The target is an SGNH hydrolase-type esterase domain-containing protein from Streptomyces.

Target sequence: MFLFQGVNDIKAEPGATADQLIAGYRRLADRVHAAGKCVAVATIAPYKGWPEWDPAGEAVRREVNTFLRTSGEFDAVTDFDRVLRSPDDPERILPAFDGGDHLHPNDKGMQAMADAVDLESLDCGSP

Starting nanobody, numbered sequentially along its chain: QVQLVESGGGLAKPGGSLRLSCVATGTILKDYDAGWYRQAPGKDRELVAEISFRGGTYYADSVKGRFTISRDDAKNAVYLQMSDLKSEDTAVYYCNIFPANTPHVIGRGDNYWGQGTRVTVSS

Here is the predicted structure of the unmutated complex.
């Protein structure tokens, strides 16, 4: 099971805390593992420049991404934040990947995301 | 074998300064992004600062304006200059590097962590 909806959760619930989002990721991983399946997650891409972006949402994004990268609770973590971010300005999507609104990747950005997914990482080590 | 060795931790008073160093061996740092994380007792590890392979920086709000991350690729090292230290900065500080040009899946032998250096800020 592959999950990458974190930015929509930040946008959809203004004022949602990182603890609330992290608890949601944990509950979902627990349910997937209880079913004997793998869970793969992706970090949340930057979106500074989107009209609803604010520093509080950015802080939540950073804290959730740290949890996703470091918790060890997921079978695979695909780092879409690093794939899509500008190395000169990491709170923003790289301009070459930006579809024009600072949130939605263009075709090159979508290709970079697709190339980042390791299909073998979605195998729970089955014999 | 890639190894990261942190140093420069210790005891400081509030308002004091420390400089943390992280030296990489077994790889060439210039092709990596690097970061400093910290973990206080009973808490989750948190990001303190990051520096990209191109020098772009990122700071946690709690340290912005007080801490400076830098890199010296010729010395294969990453630094964290810590100023105006506060008791809430007390933690074990960890250096982390990850490849700038091919990273897709964390934990596939392309992220590396140091053993940590302890920072204690107390009056």
């Amino acid at each position: 099971m592959f999950l990458f909806q974190g930015v929509n959760d930040i946008k959809a619930e203004p004022g949602a805390t990182a603890d609330q989002l992290i608890a949601g990721y944990r509950r979902l991983a627990d349910r997937v593992h209880a079913a004997g399946k793998c869970v793969a997650v992706a970090t949340i891409a930057p979106y500074k420049g989107w009209p609803e972006w604010d520093p509080a949402g950015e802080a939540v994004r950073r804290e959730v991404n740290t949890f996703l990268r470091t918790s060890g609770e997921f079978d695979a973590v695909t780092d879409f934040d690093r794939v899509l971010r500008s190395p000169d300005d990491p709170e923003r999507i790289l301009p070459a990947f930006d579809g024009g609104d600072h949130l939605h990747p263009n075709d090159k950005g979508m290709q970079a995301m697709a190339d980042a997914v390791d299909l073998e990482s979605l195998d729970c080590g089955s014999p | 074998q890639v190894q990261l060795v942190e140093s420069g931790g210790g005891l400081a008073k509030p308002g004091g300064s420390l400089r943390l160093s992280c030296v990489a061996t077994g790889t060439i740092l210039k092709d990596y992004d690097a970061g400093w994380y910290r973990q206080a007792p009973g808490k989750d590890r948190e990001l303190v600062a990051e520096i990209s392979f191109r020098g772009g920086t990122y700071y946690a709000d709690s340290v912005k304006g007080r801490f400076t991350i830098s890199r010296d690729d010729a010395k294969n090292a990453v630094y964290l200059q810590m100023s105006d230290l506060k008791s809430e900065d007390t933690a074990v500080y960890y250096c982390n590097i990850f490849p700038a040009n091919t990273p897709h899946v964390i934990g596939r032998g392309d992220n590396y962590w140091g053993q940590g250096t302890r920072v204690t800020v107390s009056s």

All structures and outcomes here come from computer prediction, and none is measured in an assay.

Problem: What happens with tyrosine in place of Pro103 and isoleucine in place of Val105, both in the nanobody's CDR3?

Solution: Predicted affinity is essentially unchanged, so the starting design stays the parent. Pro103 has no stable contact, whereas tyrosine rests on the target's Val83 and Ala116. Residue 105 trades the target's Ser121 for Asp118. The extra packing brings no net gain.

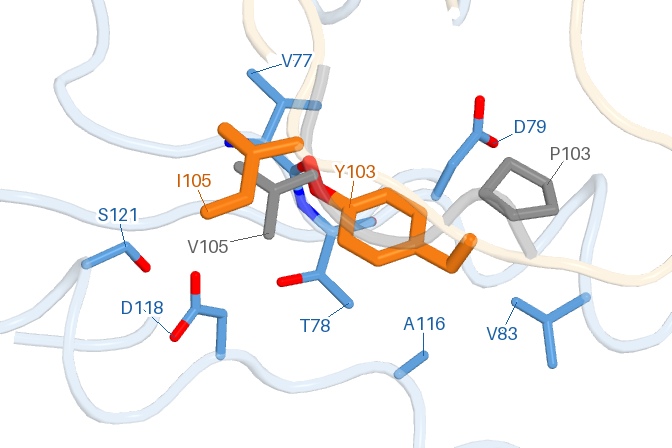
Tyr103 and Ile105 with target Val83, Ala116, Asp118 and Ser121, with old side chains gray, new ones orange and target residues blue. The close-ups each come from a single predicted structure, whose polar contacts are dashed; the text goes by what most predictions agree on, which may be fewer bonds.

Problem: What about tyrosine in place of Phe53 in CDR2, again with isoleucine in place of Val105?

Solution: This trial ranks about level, and the parent stays. Either aromatic ring lies against the target's Pro87, so the added hydroxyl seems unimportant. Isoleucine again meets the target's Asp118.

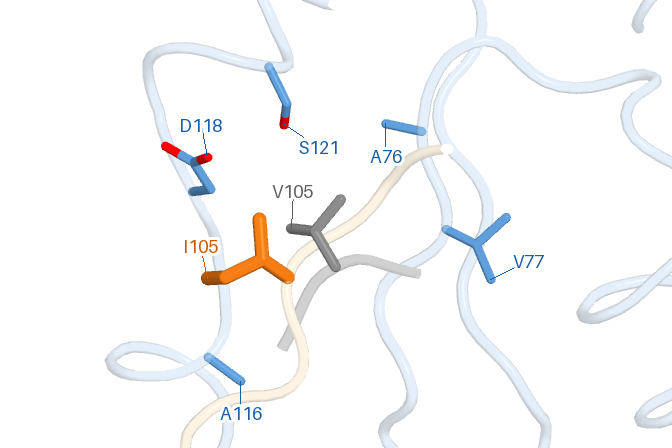
Isoleucine in place of Val105, with target Asp118 and Ser121.

Problem: How does CDR3 respond to phenylalanine in place of His104 and tyrosine in place of Asp110?

Solution: The pair is predicted to diminish binding and is dropped. In the parent, His104 hydrogen-bonds backbone to backbone with the target's Asp79, and Asp110 has no lasting partner. The variant cannot be placed reliably, so contacts offer no explanation.

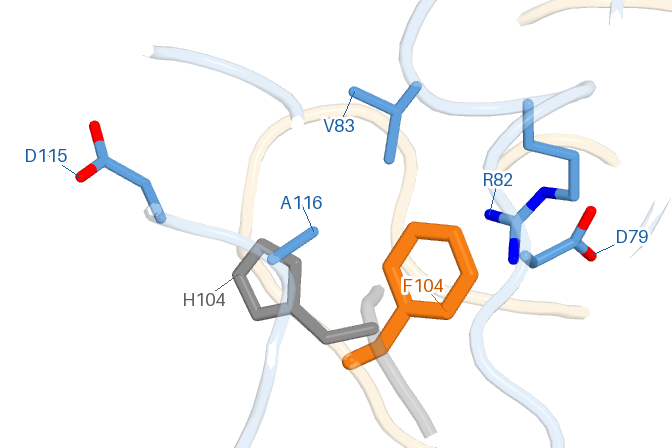
Phenylalanine in place of His104, with target Asp79, Arg82 and Val83.

Problem: What follows from tyrosine in place of Phe98 and leucine in place of Pro103, both in CDR3?

Solution: Predicted affinity is far lower, and the parent stands. Phe98 lies against the target's Arg82, while Pro103 has no regular partner. With the variant's position uncertain, neither mutation can be singled out.

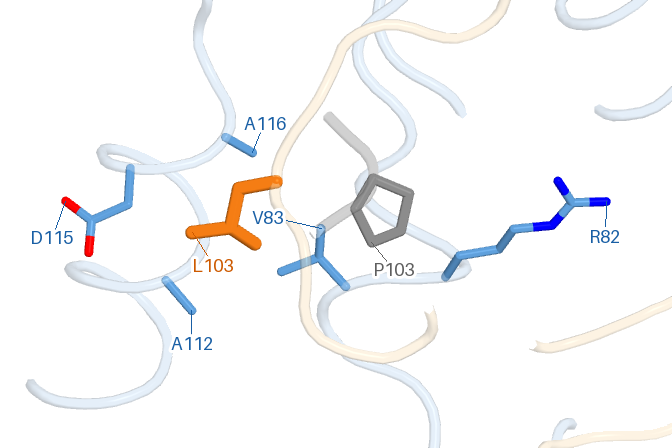
Leucine in place of Pro103, with target Val83, Asp115 and Ala116.

Problem: What of threonine in place of Ser52 in CDR2, with phenylalanine in place of His104?

Solution: This design ranks far higher and becomes the parent. Threonine keeps serine's hydrogen bond and packing with the target's Pro87 and also reaches Pro90. Phenylalanine keeps the backbone bond to the target's Asp79 and settles against Arg82, Val83 and Ala116 on its helices. Both plausibly bury more nonpolar surface. Since Phe104 ranks lower alongside Tyr110, its effect appears to depend on its company.

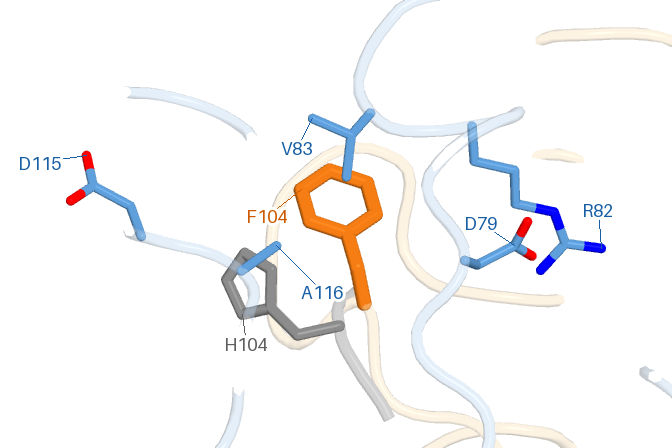
Phenylalanine in place of His104, with target Arg82, Val83 and Ala116.

Problem: What comes of asparagine in place of Thr52, plus glutamine in place of Gly107 in CDR3?

Solution: The variant ranks far lower and is set aside, with no trustworthy pose. Gly107 has no consistent contact to lose. Asparagine may fit the target's Pro87 and Pro90 less well than threonine does, but the mutations are not separated.

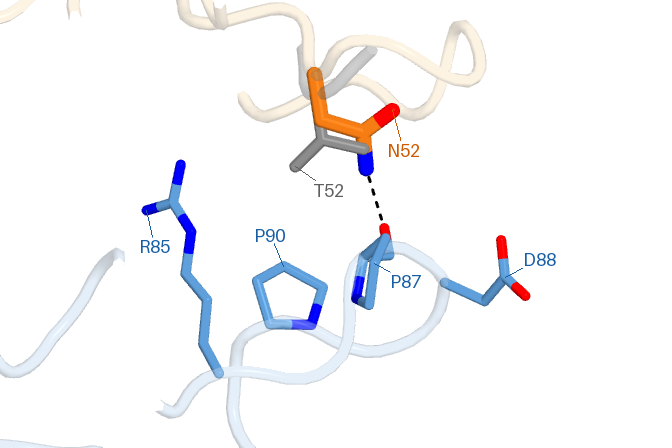
Asparagine in place of Thr52, with target Pro87 and Pro90.

Problem: What does asparagine in place of Tyr58 in CDR2 do alone?

Solution: It is predicted to boost binding and is carried forward. Tyrosine lies against the target's Arg62 and Glu91, whereas the smaller asparagine touches Pro90. The nanobody's Asp61 gains a salt bridge to Arg62, while its Glu50 loses those to Arg62 and Arg82. Removing the ring may let these charges pair more favorably.

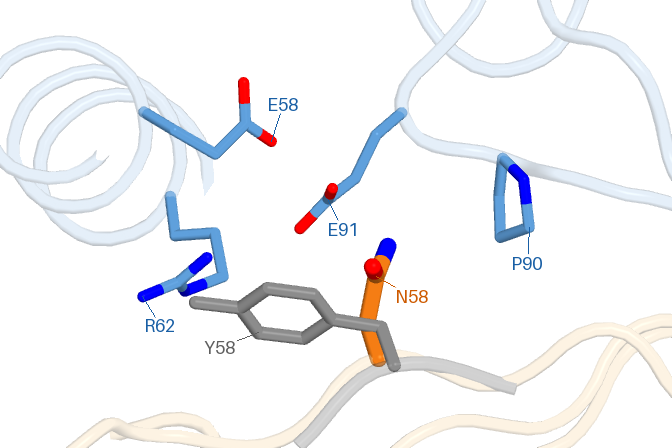
Asparagine in place of Tyr58, with target Arg62, Pro90 and Glu91.

Problem: How do isoleucine in place of Asp33 in CDR1 and lysine in place of Arg54 in CDR2 fare?

Solution: Predicted affinity is much lower, so neither is kept, and the variant's placement is unreliable. In the parent, Asp33 pairs with the target's Arg85, and Arg54 with its Asp88. Lysine retains a charge but isoleucine does not, which may leave Arg85 poorly compensated.

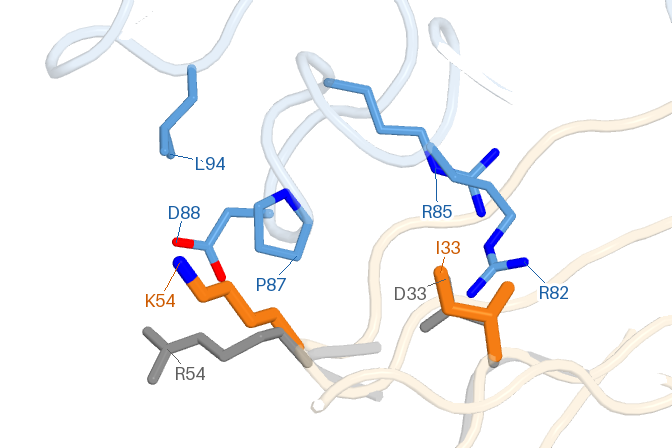
Ile33 and Lys54 laid onto the parent's pose, with target Arg85, Pro87 and Asp88.

Problem: What results from glycine in place of Phe53 and tyrosine in place of Phe98?

Solution: The design ranks lower, leaving the parent in place. Tyrosine stays against the target's Arg82 and adds a hydrogen bond to Arg85, but glycine has no side chain to cover Pro87. The nanobody's Phe104 also loses its backbone bond, and Tyr37 and Asn58 lose packing. These losses may outweigh the new bond.

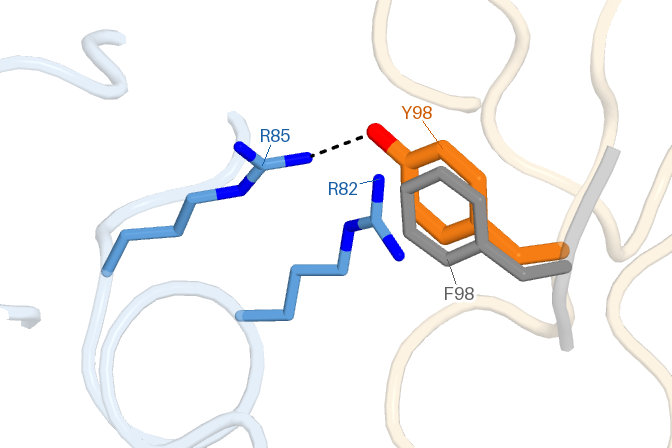
Tyrosine in place of Phe98, with target Arg82 and Arg85.

Problem: What about leucine in place of Phe98 and arginine in place of Gly107?

Solution: Predicted affinity is higher, making this the parent. Leucine still lies against the target's Arg82. Arginine, unlike glycine, grazes a patch including the target's Asp75, Glu120 and Asp123, where positive charge may be welcome. The nanobody's Asp33 gains a salt bridge to Arg82 and its Arg108 bonds to the target's Gly72 backbone, though Val105 and Ile106 shed some packing. The credit cannot be divided.

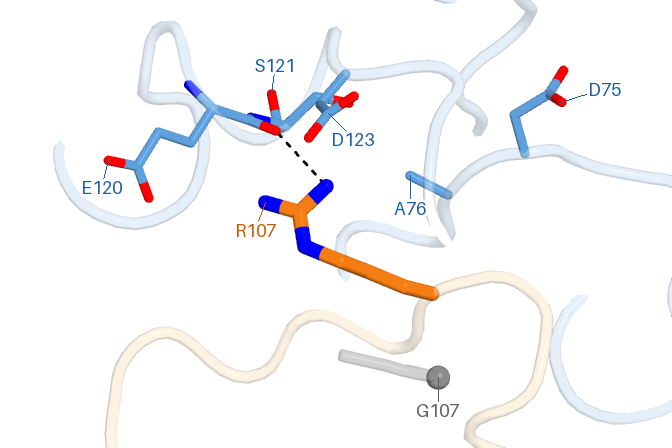
Arginine in place of Gly107, with target Asp75, Glu120 and Asp123.

Problem: What happens with valine in place of Thr57 in CDR2 and histidine in place of Arg108 in CDR3?

Solution: The ranking holds roughly steady, and the parent remains. Residue 57 only brushes the target's Pro90 either way. Histidine gives up arginine's hydrogen bonds and salt bridge at the target's Gly72 and Asp75, and the nanobody's Asp33 parts from Arg82. The contacts do not explain why this costs so little.

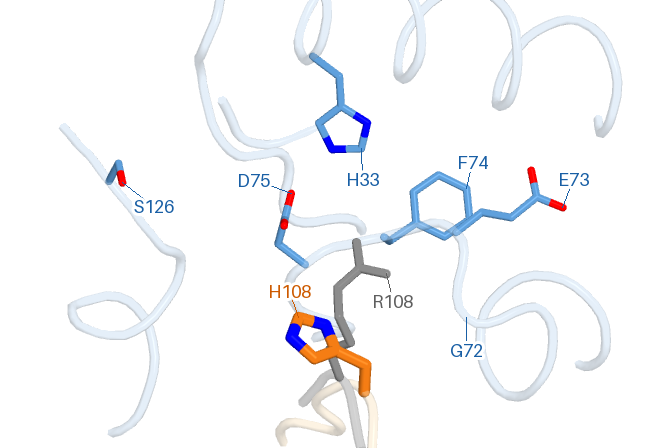
Histidine in place of Arg108, with target Gly72, Phe74 and Asp75.

Problem: How does CDR2 take lysine in place of Glu50 and glycine in place of Asn58?

Solution: The pair is predicted to diminish binding sharply and is discarded. Glu50 forms a salt bridge with the target's Arg85, and Asn58 touches its Pro90. No dependable pose emerges, but reversing a charge beside arginine could well cause repulsion.

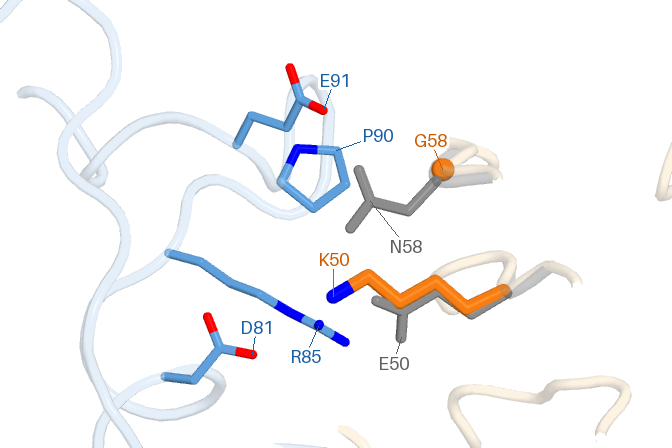
Lys50 and Gly58 laid onto the parent's pose, with target Arg85 and Pro90.

Problem: What of asparagine in place of both Arg54 and Pro103?

Solution: This trial ranks lower and is not adopted. Asn54 still touches the target's Pro87, but a neutral, probably weaker hydrogen bond replaces the salt bridge to Asp88. Residue 103 goes from glancing contacts to a backbone hydrogen bond with the target's Arg82, while the nanobody's Asp33 loses its pairing there.

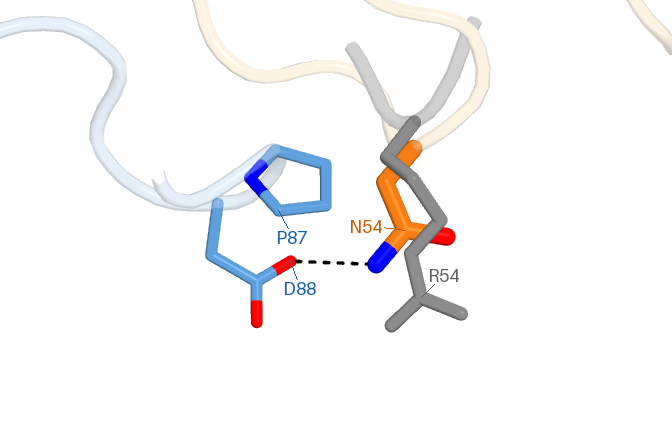
Asparagine in place of Arg54, with target Pro87 and Asp88.

Problem: What follows from arginine in place of Tyr59 in CDR2 and tyrosine in place of Phe104?

Solution: Predicted affinity is about the same, so the parent is retained. Residue 59 binds the target's Arg62 through its backbone, which arginine preserves. Tyr104 keeps phenylalanine's contacts and also reaches the target's Ala116, suggesting either ring fits.

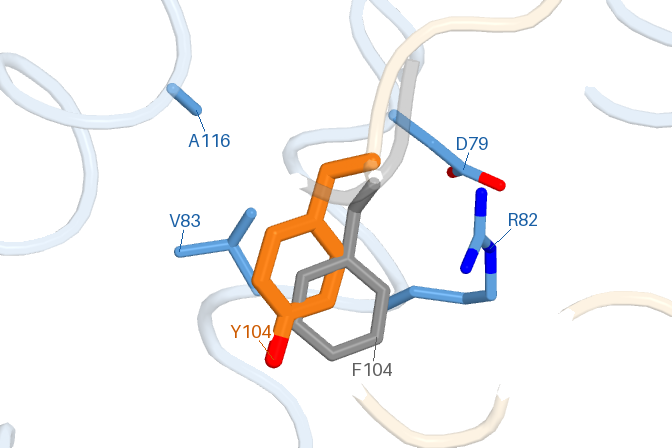
Tyrosine in place of Phe104, with target Asp79, Arg82, Val83 and Ala116.

Problem: What comes of tryptophan in place of Asp33, with lysine in place of Gly56 in CDR2?

Solution: The variant ranks far lower and is rejected, its position unresolved. Asp33 pairs with the target's Arg82 and Arg85, and Gly56 bonds backbone to backbone with Pro87. Lost charge or added bulk could be responsible.

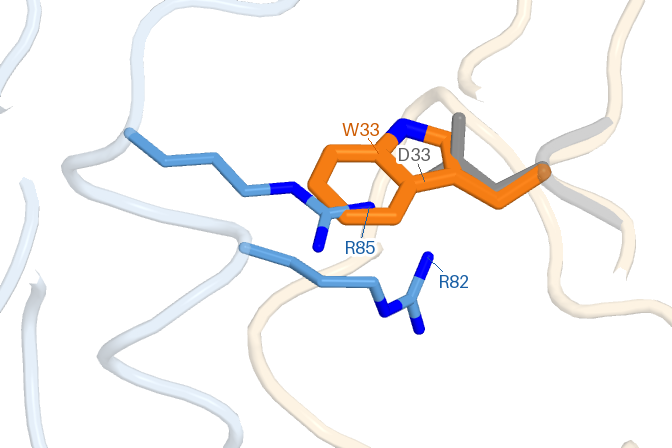
Tryptophan in place of Asp33, laid onto the parent's pose, with target Arg82 and Arg85.

Problem: What about asparagine in place of Asp33 and serine in place of Gly56?

Solution: Predicted affinity is again far lower, with no credible pose, and the parent stays. Asparagine nearly matches aspartate in shape, so size at 33 seems an insufficient explanation. The charge facing the target's arginines may matter, or glycine's backbone freedom beside Pro87, or both.

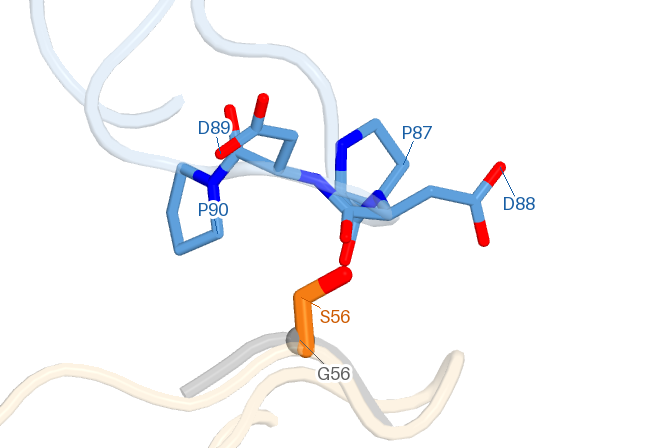
Serine in place of Gly56, laid onto the parent's pose, with target Pro87 and Asp88.

Problem: How do methionine in place of Phe53 and aspartate in place of Ile106 in CDR3 fare?

Solution: They are predicted to diminish binding and are left behind. Methionine loses the ring's contact with the target's Pro87. Aspartate loses isoleucine's packing on the target's Arg69 and its backbone bond to Val77. The bonds to the target's Val77 and Asp79 pass to the nanobody's Val105 and Pro103, suggesting that CDR3 slips along the strand.

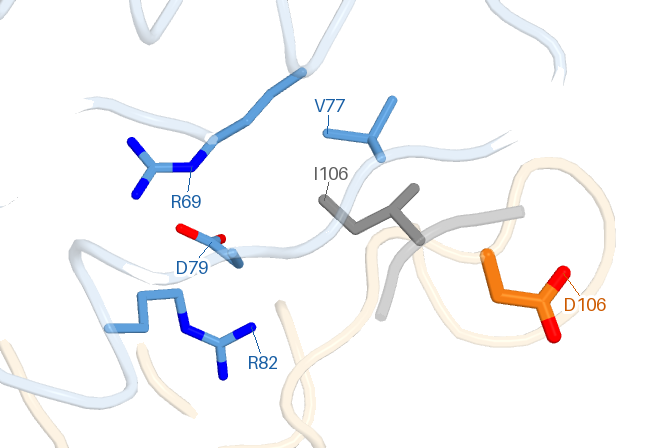
Aspartate in place of Ile106, with target Arg69, Val77 and Asp79.

The best design carries Thr52, Asn58, Leu98, Phe104 and Arg107, and ranks far higher than the start, with a confidently predicted interface.

Final sequence: QVQLVESGGGLAKPGGSLRLSCVATGTILKDYDAGWYRQAPGKDRELVAEITFRGGTNYADSVKGRFTISRDDAKNAVYLQMSDLKSEDTAVYYCNILPANTPFVIRRGDNYWGQGTRVTVSS

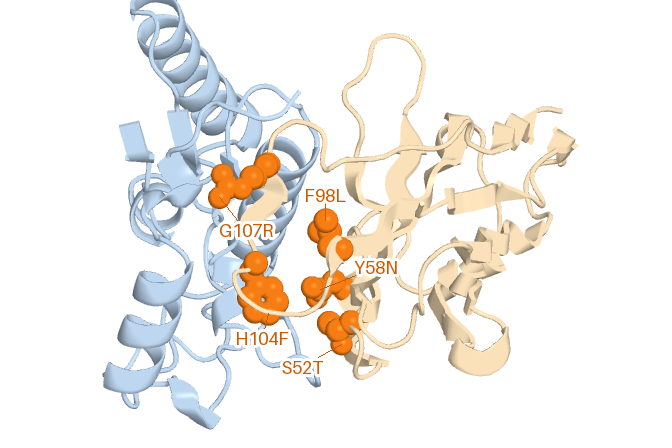
The final complex, with the target pale blue, the nanobody pale orange and side chains that differ from the start as orange spheres.

The predictions favor a binder that meets the target's arginines with acids: Asp33 and Glu50 at Arg85, Asp33 at Arg82, and Asp61 at Arg62. On the target's Pro87 loop, they favor threonine at binder position 52, an aromatic ring at 53, arginine at 54 for the target's Asp88, glycine at 56, and asparagine over tyrosine at 58.

In CDR3, they favor leucine at 98 together with arginine at 107, an aromatic ring at 104 over the target's Arg82 and Val83, and nonpolar Ile106, with backbone bonds to the target's Val77 and Asp79. Framework Tyr37, Leu47 and Trp113 cover the helix bearing the target's Thr66 and Thr70.

The predictions disfavor designs that remove the acid at 33 or 50, the ring at 53, the arginine at 54 or the glycine at 56, or that carry asparagine at 52, tyrosine at 98 or aspartate at 106. Each of these changes comes paired with another, so its individual cost remains an inference.